# Mutations in a nanobody designed against an antibiotic biosynthesis monooxygenase

The starting design is a 120-residue nanobody (VHH) modelled against a helix and neighboring strands of the antibiotic biosynthesis monooxygenase from Iodobacter ciconiae. All structures and outcomes here come from computation, and none has been measured in an assay.

Target: MVGPVSPPPSNSNKHRPHTMSMYIFATLESLPHTVEEVRAVLRNMAVSSRQEPGCLHYQLLQSAEQPTLLHVFEEYKDAESISAHQASPHYQNYRQIISDKLARQPSVTIMTSLLTDRSGH

Starting nanobody: QVQLQESGGGLVQAGGSLRLSCAASGRTFGILAMAWFRQTPGKEREFVAAIGWSTGSTLYADSVKGRLTISRGNAKNTVSLQMNVLKPDDTAVYYCAALVSRDRQLTNYWGQGTQVTVSS

A model of the two together, with the target as the first chain:
Amino acid sequence: MVGPVSPPPSNSNKHRPHTMSMYIFATLESLPHTVEEVRAVLRNMAVSSRQEPGCLHYQLLQSAEQPTLLHVFEEYKDAESISAHQASPHYQNYRQIISDKLARQPSVTIMTSLLTDRSGH
Amino acid sequence: QVQLQESGGGLVQAGGSLRLSCAASGRTFGILAMAWFRQTPGKEREFVAAIGWSTGSTLYADSVKGRLTISRGNAKNTVSLQMNVLKPDDTAVYYCAALVSRDRQLTNYWGQGTQVTVSS
Repeated sequence: MVGPVSPPPSNSNKHRPHTMSMYIFATLESLPHTVEEVRAVLRNMAVSSRQEPGCLHYQLLQSAEQPTLLHVFEEYKDAESISAHQASPHYQNYRQIISDKLARQPSVTIMTSLLTDRSGH
Repeated sequence: QVQLQESGGGLVQAGGSLRLSCAASGRTFGILAMAWFRQTPGKEREFVAAIGWSTGSTLYADSVKGRLTISRGNAKNTVSLQMNVLKPDDTAVYYCAALVSRDRQLTNYWGQGTQVTVSS
């Protein structure tokens, strides 16, 4: 008597392509006399941006060595969330307010994570 | 520099459908997302929908979910907005936008807009 063969492996692969967060590192340099005003504008921007469903993190940083140098570190769920952020009324208002208070055009770098959650993928 | 050309706007009766199209040309490397916005006179520009360029994932404003669908078009660097069950409140100028990351700049490029008018 021959026993039944094991059923085929049912590796129910729950693997789905998953969206990697998009990270933004922006650097702004204020004019010598506008530092406090730029900080205030960026704080208001942070409040509004953190309310966006696609904005997962929004941090405002100041260089310890050069006070006019400000950085924003942002995390968005996906690229379309960045598109929604940049077209929001609060972003457009920020752009108008800040335009004459900077020494140069901001530098903006887009990044994706090399690690996802704790799994390291 | 990216140029965006919208098409497909026009007059449609309430309950009807319309398909908008937007083609991106010029220096199109670095597109992260394409999107549709709309604006009525005296109001701020309102987000409608966006599609992630590499993933094809989509995001919609709550006011349009279930009625409007953004997708990639058949031609290269093209997106479409299928608009169903249109209401008079959907009357606006619709703008295509492309979010481009290049040379440490993040830039939105805008089309000239196409009018959509929904009559009762």

Residues are numbered sequentially along each chain, not by an antibody scheme. CDR2 gathers around target E80, near the start of the helix, and forms hydrogen bonds to it through G52, S57 and T58. Framework residues F47, F37, W110 and E44 cover target A84, A87 and P89 farther along. In CDR1, A33 meets target A79, and L32 meets target M22 and I110. CDR3 spans helix and strand, with L99 and L106 providing nonpolar contact while R104 and Q105 bond to the target backbone. Each variant is built from and compared with the baseline, the best design up to that point.

(1) L99->Y/L106->Y replaces two CDR3 leucines. L99 rests against target I82, S83 and Q86, and L106 against target Q86, V108 and I110. The variant ranks far worse and is dropped. No reliable binding pose emerges, so its contacts are unknown. Rigid, hydroxyl-bearing rings may fit poorly where leucines lie against the helix, though either mutation could be responsible.

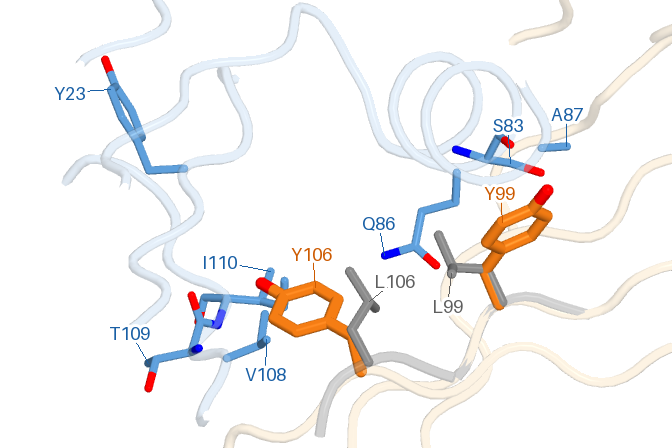
L99->Y/L106->Y laid onto the baseline pose near target S83, Q86, V108 and I110, with old side chains in gray, new ones in orange and target residues in blue. The close-ups each come from a single predicted structure, whose polar contacts are dashed; only those that persist from model to model count as bonds in the text.

(2) A50->G/S101->Y alters a CDR2 alanine that contacts target E80 and a CDR3 serine that only grazes target I110. Predicted affinity is higher, and the variant becomes the baseline. Y101 lies against target V108 and I110 and forms a hydrogen bond to the V108 backbone. G50 has little contact with E80, which binder A33 now reaches, and binder L106 loses its contact with V108. The tyrosine plausibly helps by covering nonpolar strand surface that serine is too short to reach, but the glycine may also contribute.

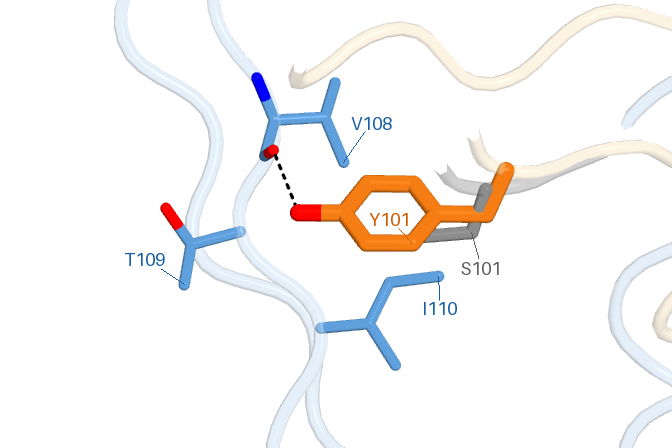
S101->Y beside target V108, T109 and I110.

(3) R104->G/N108->D changes CDR3 at R104, whose backbone pairs with that of target V108, and at N108, which skims target S83, Q86 and A87. This variant scores far below the baseline and is not kept. It cannot be placed on the target with confidence. Glycine could still make the backbone bond but may leave the loop too flexible, while aspartate may put an uncompensated charge against the helix.

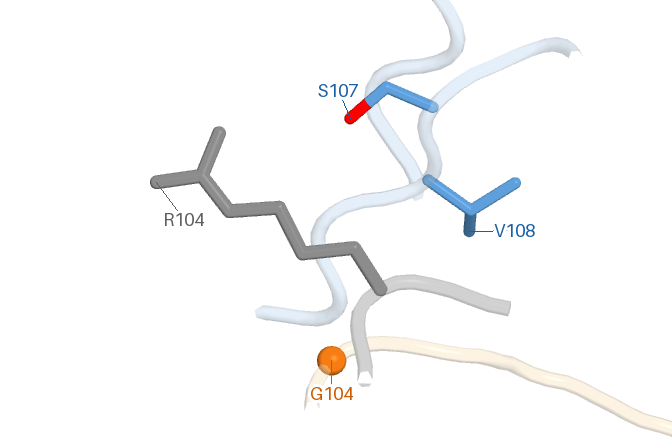
R104->G laid onto the baseline pose next to target S107 and V108.

(4) T58->W/L99->F introduces aromatic rings at T58 in CDR2, whose backbone bonds to target E80, and at L99, which contacts target I82, S83 and Q86. The pair is computed to be strongly unfavorable and is discarded. The pose is again uncertain. A ring at position 99 is shared with variant 1, suggesting that this site is restrictive, although the large tryptophan could also disturb CDR2.

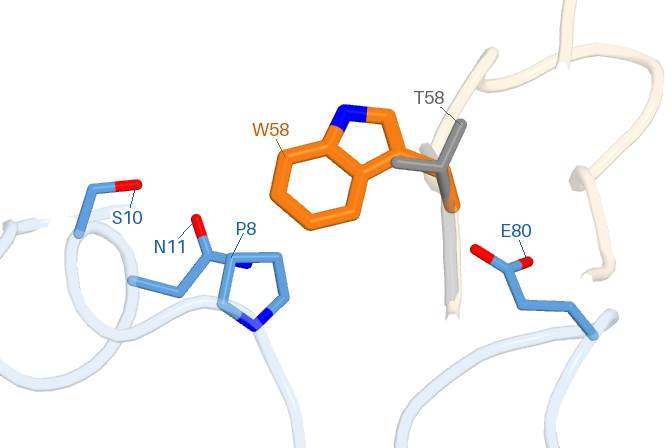
T58->W laid onto the baseline pose, with target P8, S10, N11 and E80.

(5) L106->F/N108->R enlarges two CDR3 side chains. L106 contacts target Q86 and I110, whereas N108 lies loosely over target S83, Q86 and A87. The result is expected to be a much weaker binder, so the baseline stands. F106 reaches farther, adding target I24, I82 and V108, and R108 bonds to the side chain and backbone of target S83. However, binder A33, E44 and F47 lose their contacts with target E80, P89 and A84, respectively. The added bulk may lever the nanobody away from the helix, costing more than the local contacts return.

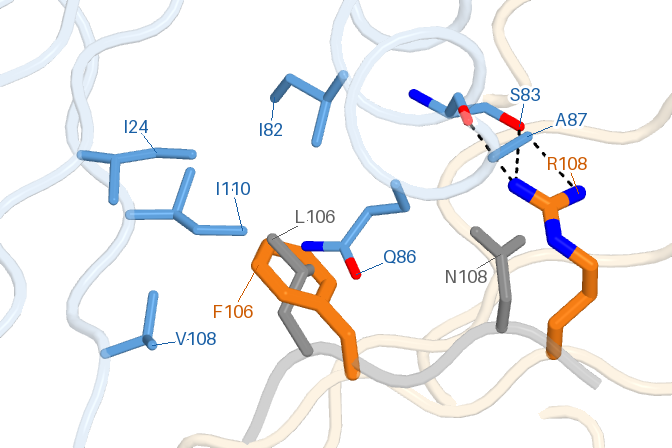
L106->F/N108->R among target I24, I82, S83, Q86, V108 and I110.

(6) I51->V/Y101->M shortens a CDR2 residue in marginal contact with target E80 and replaces the tyrosine that covers target V108 and I110 and bonds to the V108 backbone. The variant ranks worse and is set aside. V51 remains peripheral. M101 lies along target V108, T109 and I110, and binder L106 regains V108, but the hydrogen bond from position 101 is gone. Nonpolar contact alone may not substitute for tyrosine, though an effect of V51 cannot be excluded.

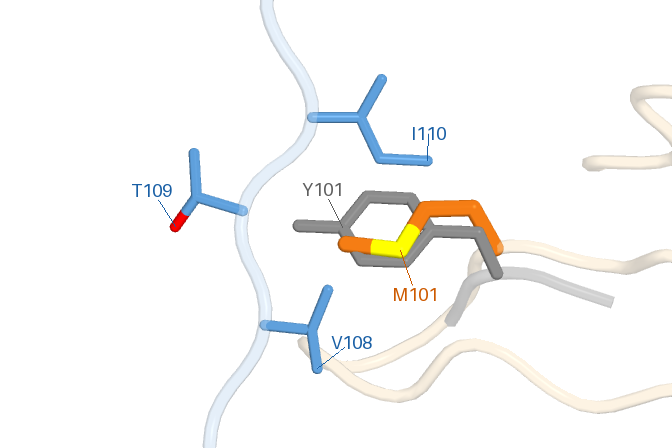
Y101->M alongside target V108, T109 and I110.

(7) L59->R/N108->T changes a CDR2 leucine lying against target E80 and S81, together with the CDR3 asparagine that lightly contacts target S83, Q86 and A87. It scores above the baseline, and both mutations are carried forward. R59 forms salt bridges with target D78 and E80, despite approaching the positive K77. T108 settles against target S83 and Q86 and forms hydrogen bonds to both. Binder F37 adds contact with target A84 and L106 with V108, while A33 loses E80. A positive side chain suits the acidic patch and small polar groups suit this stretch of helix, so either mutation could account for the gain.

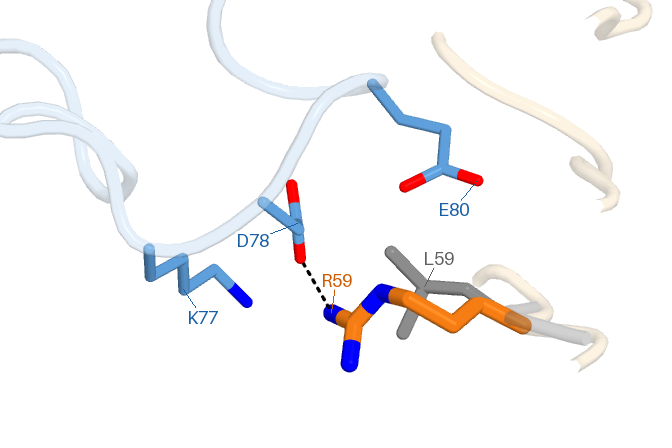
L59->R near target K77, D78 and E80, with the previous binder laid onto the new pose.

(8) R104->L/Q105->Y alters the CDR3 segment that follows the target strand. R104 pairs with target V108 through its backbone, and binder Q105 bonds to target Q105 and the backbone of target P106. Predicted affinity is lower, and neither mutation is retained. L104 preserves the backbone pairing. Y105 still touches target Q105 but makes none of the glutamine's hydrogen bonds. Losing those bonds is a likely cost, and removing the arginine may add to it.

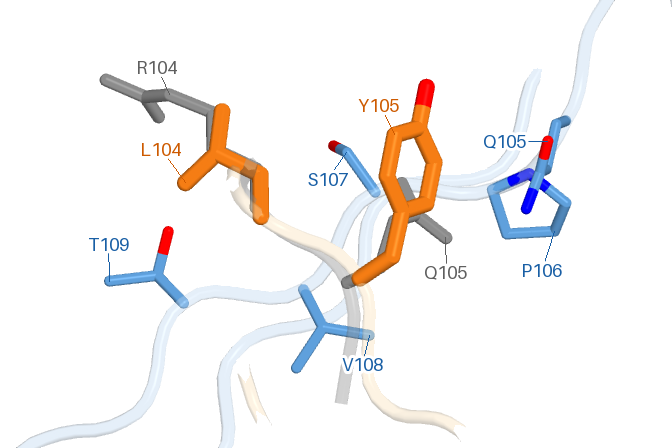
R104->L/Q105->Y along target Q105, P106, S107, V108 and T109.

(9) L32->F/G50->T enlarges two residues that now make little contact, L32 in CDR1 with target M22 and I110, and G50 in CDR2 with target E80. The variant ranks far worse and is rejected. F32 does contact M22, and T50 contacts E80. Elsewhere, binder F37 loses target A84, L106 loses target V108, and the hydrogen bond between binder Q105 and target Q105 disappears. Filling these apparent gaps may shift the nanobody enough to loosen more useful contacts.

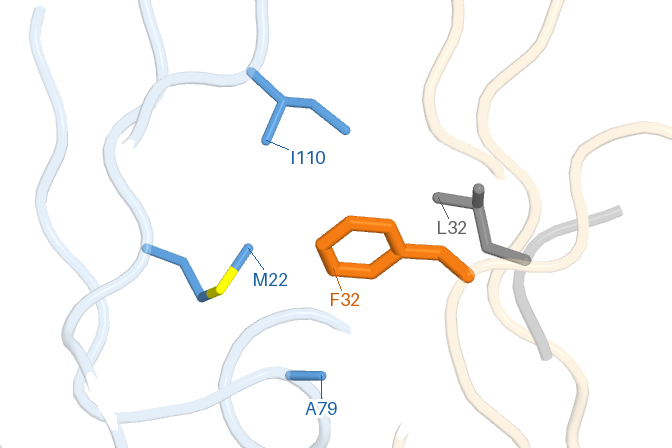
L32->F near target M22, A79 and I110.

(10) L99->E/Y101->F puts a charge at L99, which now rests on target A79 and I82, and removes the hydroxyl from Y101, which covers target V108 and I110 and bonds to the V108 backbone. The combination is computed to be highly unfavorable, leaving the baseline unchanged. No dependable pose is obtained. Glutamate is a poor match for a nonpolar patch next to acidic target E80, and phenylalanine cannot donate a side-chain hydrogen bond, so both are plausible causes.

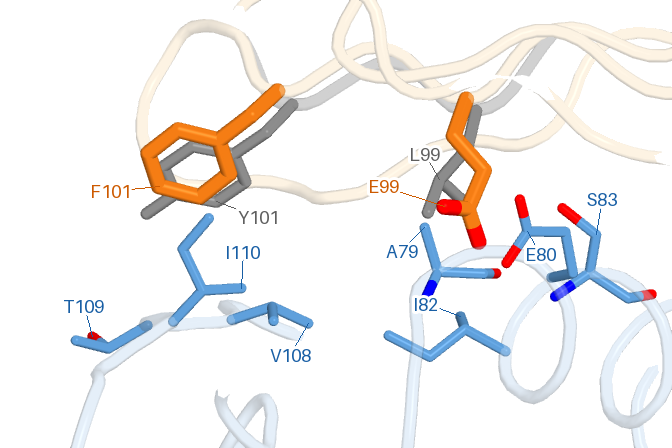
L99->E/Y101->F laid onto the baseline pose near target A79, E80, I82, V108 and I110.

(11) Y101->W/R104->T replaces two CDR3 residues that bond to the backbone of target V108, with Y101 also lying against V108 and I110. This variant is expected to be a weaker binder and is not adopted. Both positions keep their hydrogen bonds, and T104 adds contact with target S107. W101 rests on I110 but no longer on V108. The larger ring may fit the strand less closely, or the arginine side chain may supply something that the contacts do not reveal.

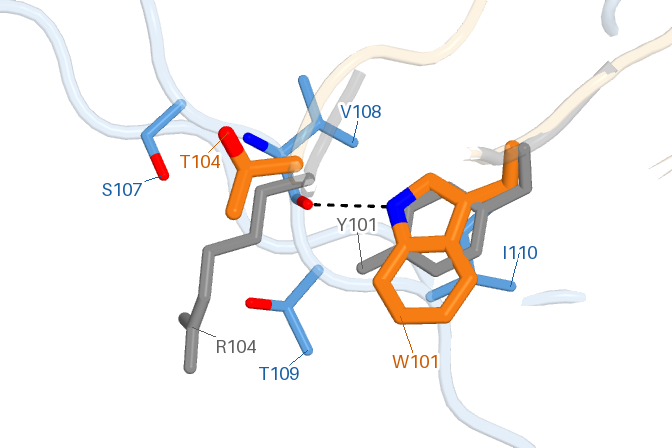
Y101->W/R104->T beside target S107, V108, T109 and I110.

(12) L99->M/Y101->V places nonpolar side chains at L99, which contacts target A79 and I82, and at Y101, which is anchored on target V108 and I110. The variant scores far below the baseline and is dropped. Its position on the target is unresolved. Valine lacks both the reach and the hydroxyl of tyrosine, and flexible methionine may not reproduce the fit of leucine, but the two effects cannot be separated.

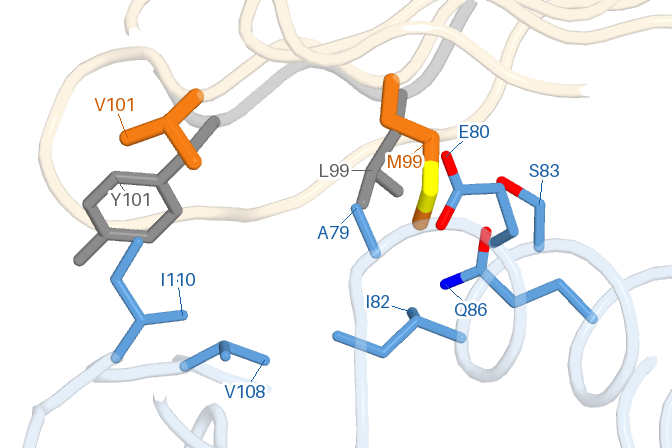
L99->M/Y101->V laid onto the baseline pose near target A79, I82, S83, V108 and I110.

(13) L32->E/T108->N introduces a charge at L32, which only brushes target M22 and I110, and restores the original asparagine in place of T108, which bonds to target S83 and Q86. The variant ranks better and becomes the baseline. E32 contacts target I110, and binder A33 regains target E80. N108 bonds to both the side chain and backbone of S83 and keeps a bond to Q86 through its own backbone. Threonine is therefore dispensable in this setting. E32 forms no salt bridge, and the contacts do not clearly explain the gain or assign it to one mutation.

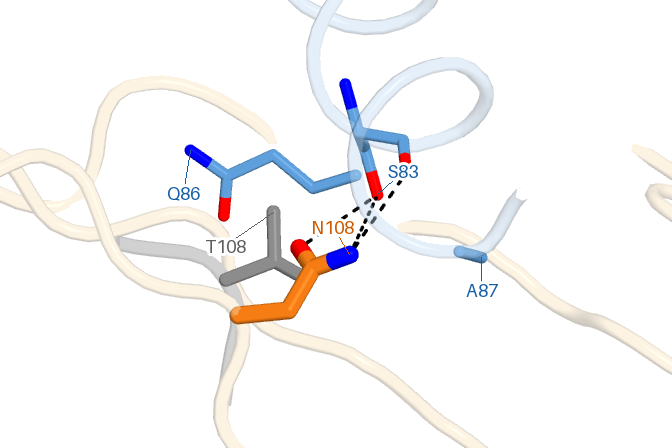
T108->N next to target S83, Q86 and A87.

(14) A97->V/Y101->R changes a CDR3 alanine at the fringe of target S83 and the tyrosine that engages target V108 and I110. Predicted affinity is much lower, and the baseline is retained. V97 remains marginal. R101 keeps the bond to the V108 backbone and the contact with I110 but no longer lies against V108. Binder T58 loses its bond to target E80, and L106 loses contacts that it makes with target I24 and I82 in the baseline. As with tryptophan, the hydrogen bond alone appears insufficient, although valine could also displace CDR3.

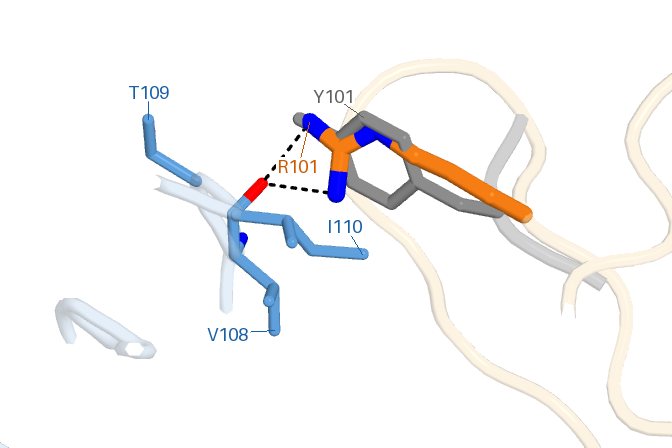
Y101->R beside target V108, T109 and I110.

(15) G50->E/I51->H replaces adjacent CDR2 residues, each in slight contact with target E80. The variant ranks far worse and is discarded. It yields no trustworthy pose. E50 would bring bulk and negative charge close to E80, and histidine may disrupt CDR2 at a position that usually faces the nanobody core.

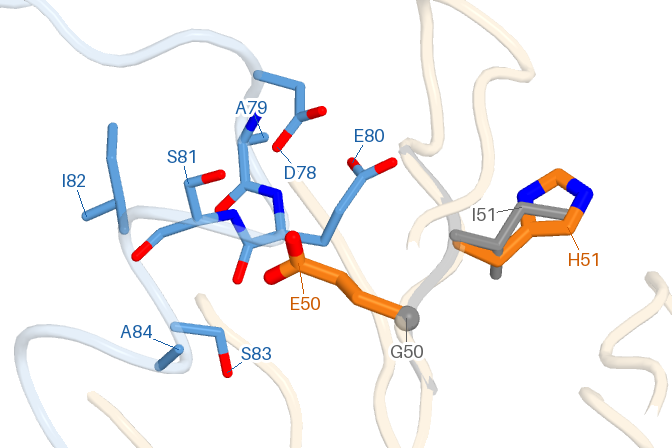
G50->E/I51->H laid onto the baseline pose near target D78, A79, E80, S81 and A84.

The best design overall is variant 13, which carries L32->E/A50->G/L59->R/S101->Y. It ranks far better than the starting design, and its interface is predicted with confidence.

Final nanobody: QVQLQESGGGLVQAGGSLRLSCAASGRTFGIEAMAWFRQTPGKEREFVAGIGWSTGSTRYADSVKGRLTISRGNAKNTVSLQMNVLKPDDTAVYYCAALVYRDRQLTNYWGQGTQVTVSS

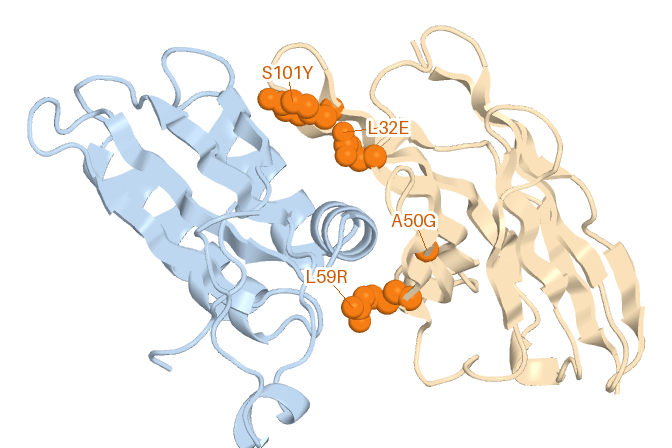
The final complex, with the target in pale blue, the binder in pale orange and side chains that differ from the start as orange spheres.

Because mutations are made in pairs, the preferences at individual positions remain inferences. Around target D78 and E80, the predictions favor a positive side chain at binder position 59, a very small residue at 50, and intact hydrogen bonds from G52, S57 and T58. In the final design, R59 forms its salt bridge with D78 and also bonds to target S81. Farther along the helix, they favor a small, neutral polar residue at binder position 108 for target S83 and Q86, with the framework seated on target A84, A87 and P89.

On the strand, the predictions favor tyrosine at binder position 101, the only residue modelled there that both covers target V108 and I110 and bonds to the V108 backbone. They also favor keeping binder Q105 for its bond to target P106, and R104, which ends up bonding to target S107 and T109 as well as V108. Leucines at binder positions 99 and 106 suit the nonpolar surface around target I82, and every variant that replaces either ranks far worse. Glutamate is accommodated at binder position 32. The predictions argue against aromatic rings at binder positions 32, 99 and 106, acidic residues at 50, 99 and 108, and added bulk that gains local contact while loosening the rest of the interface.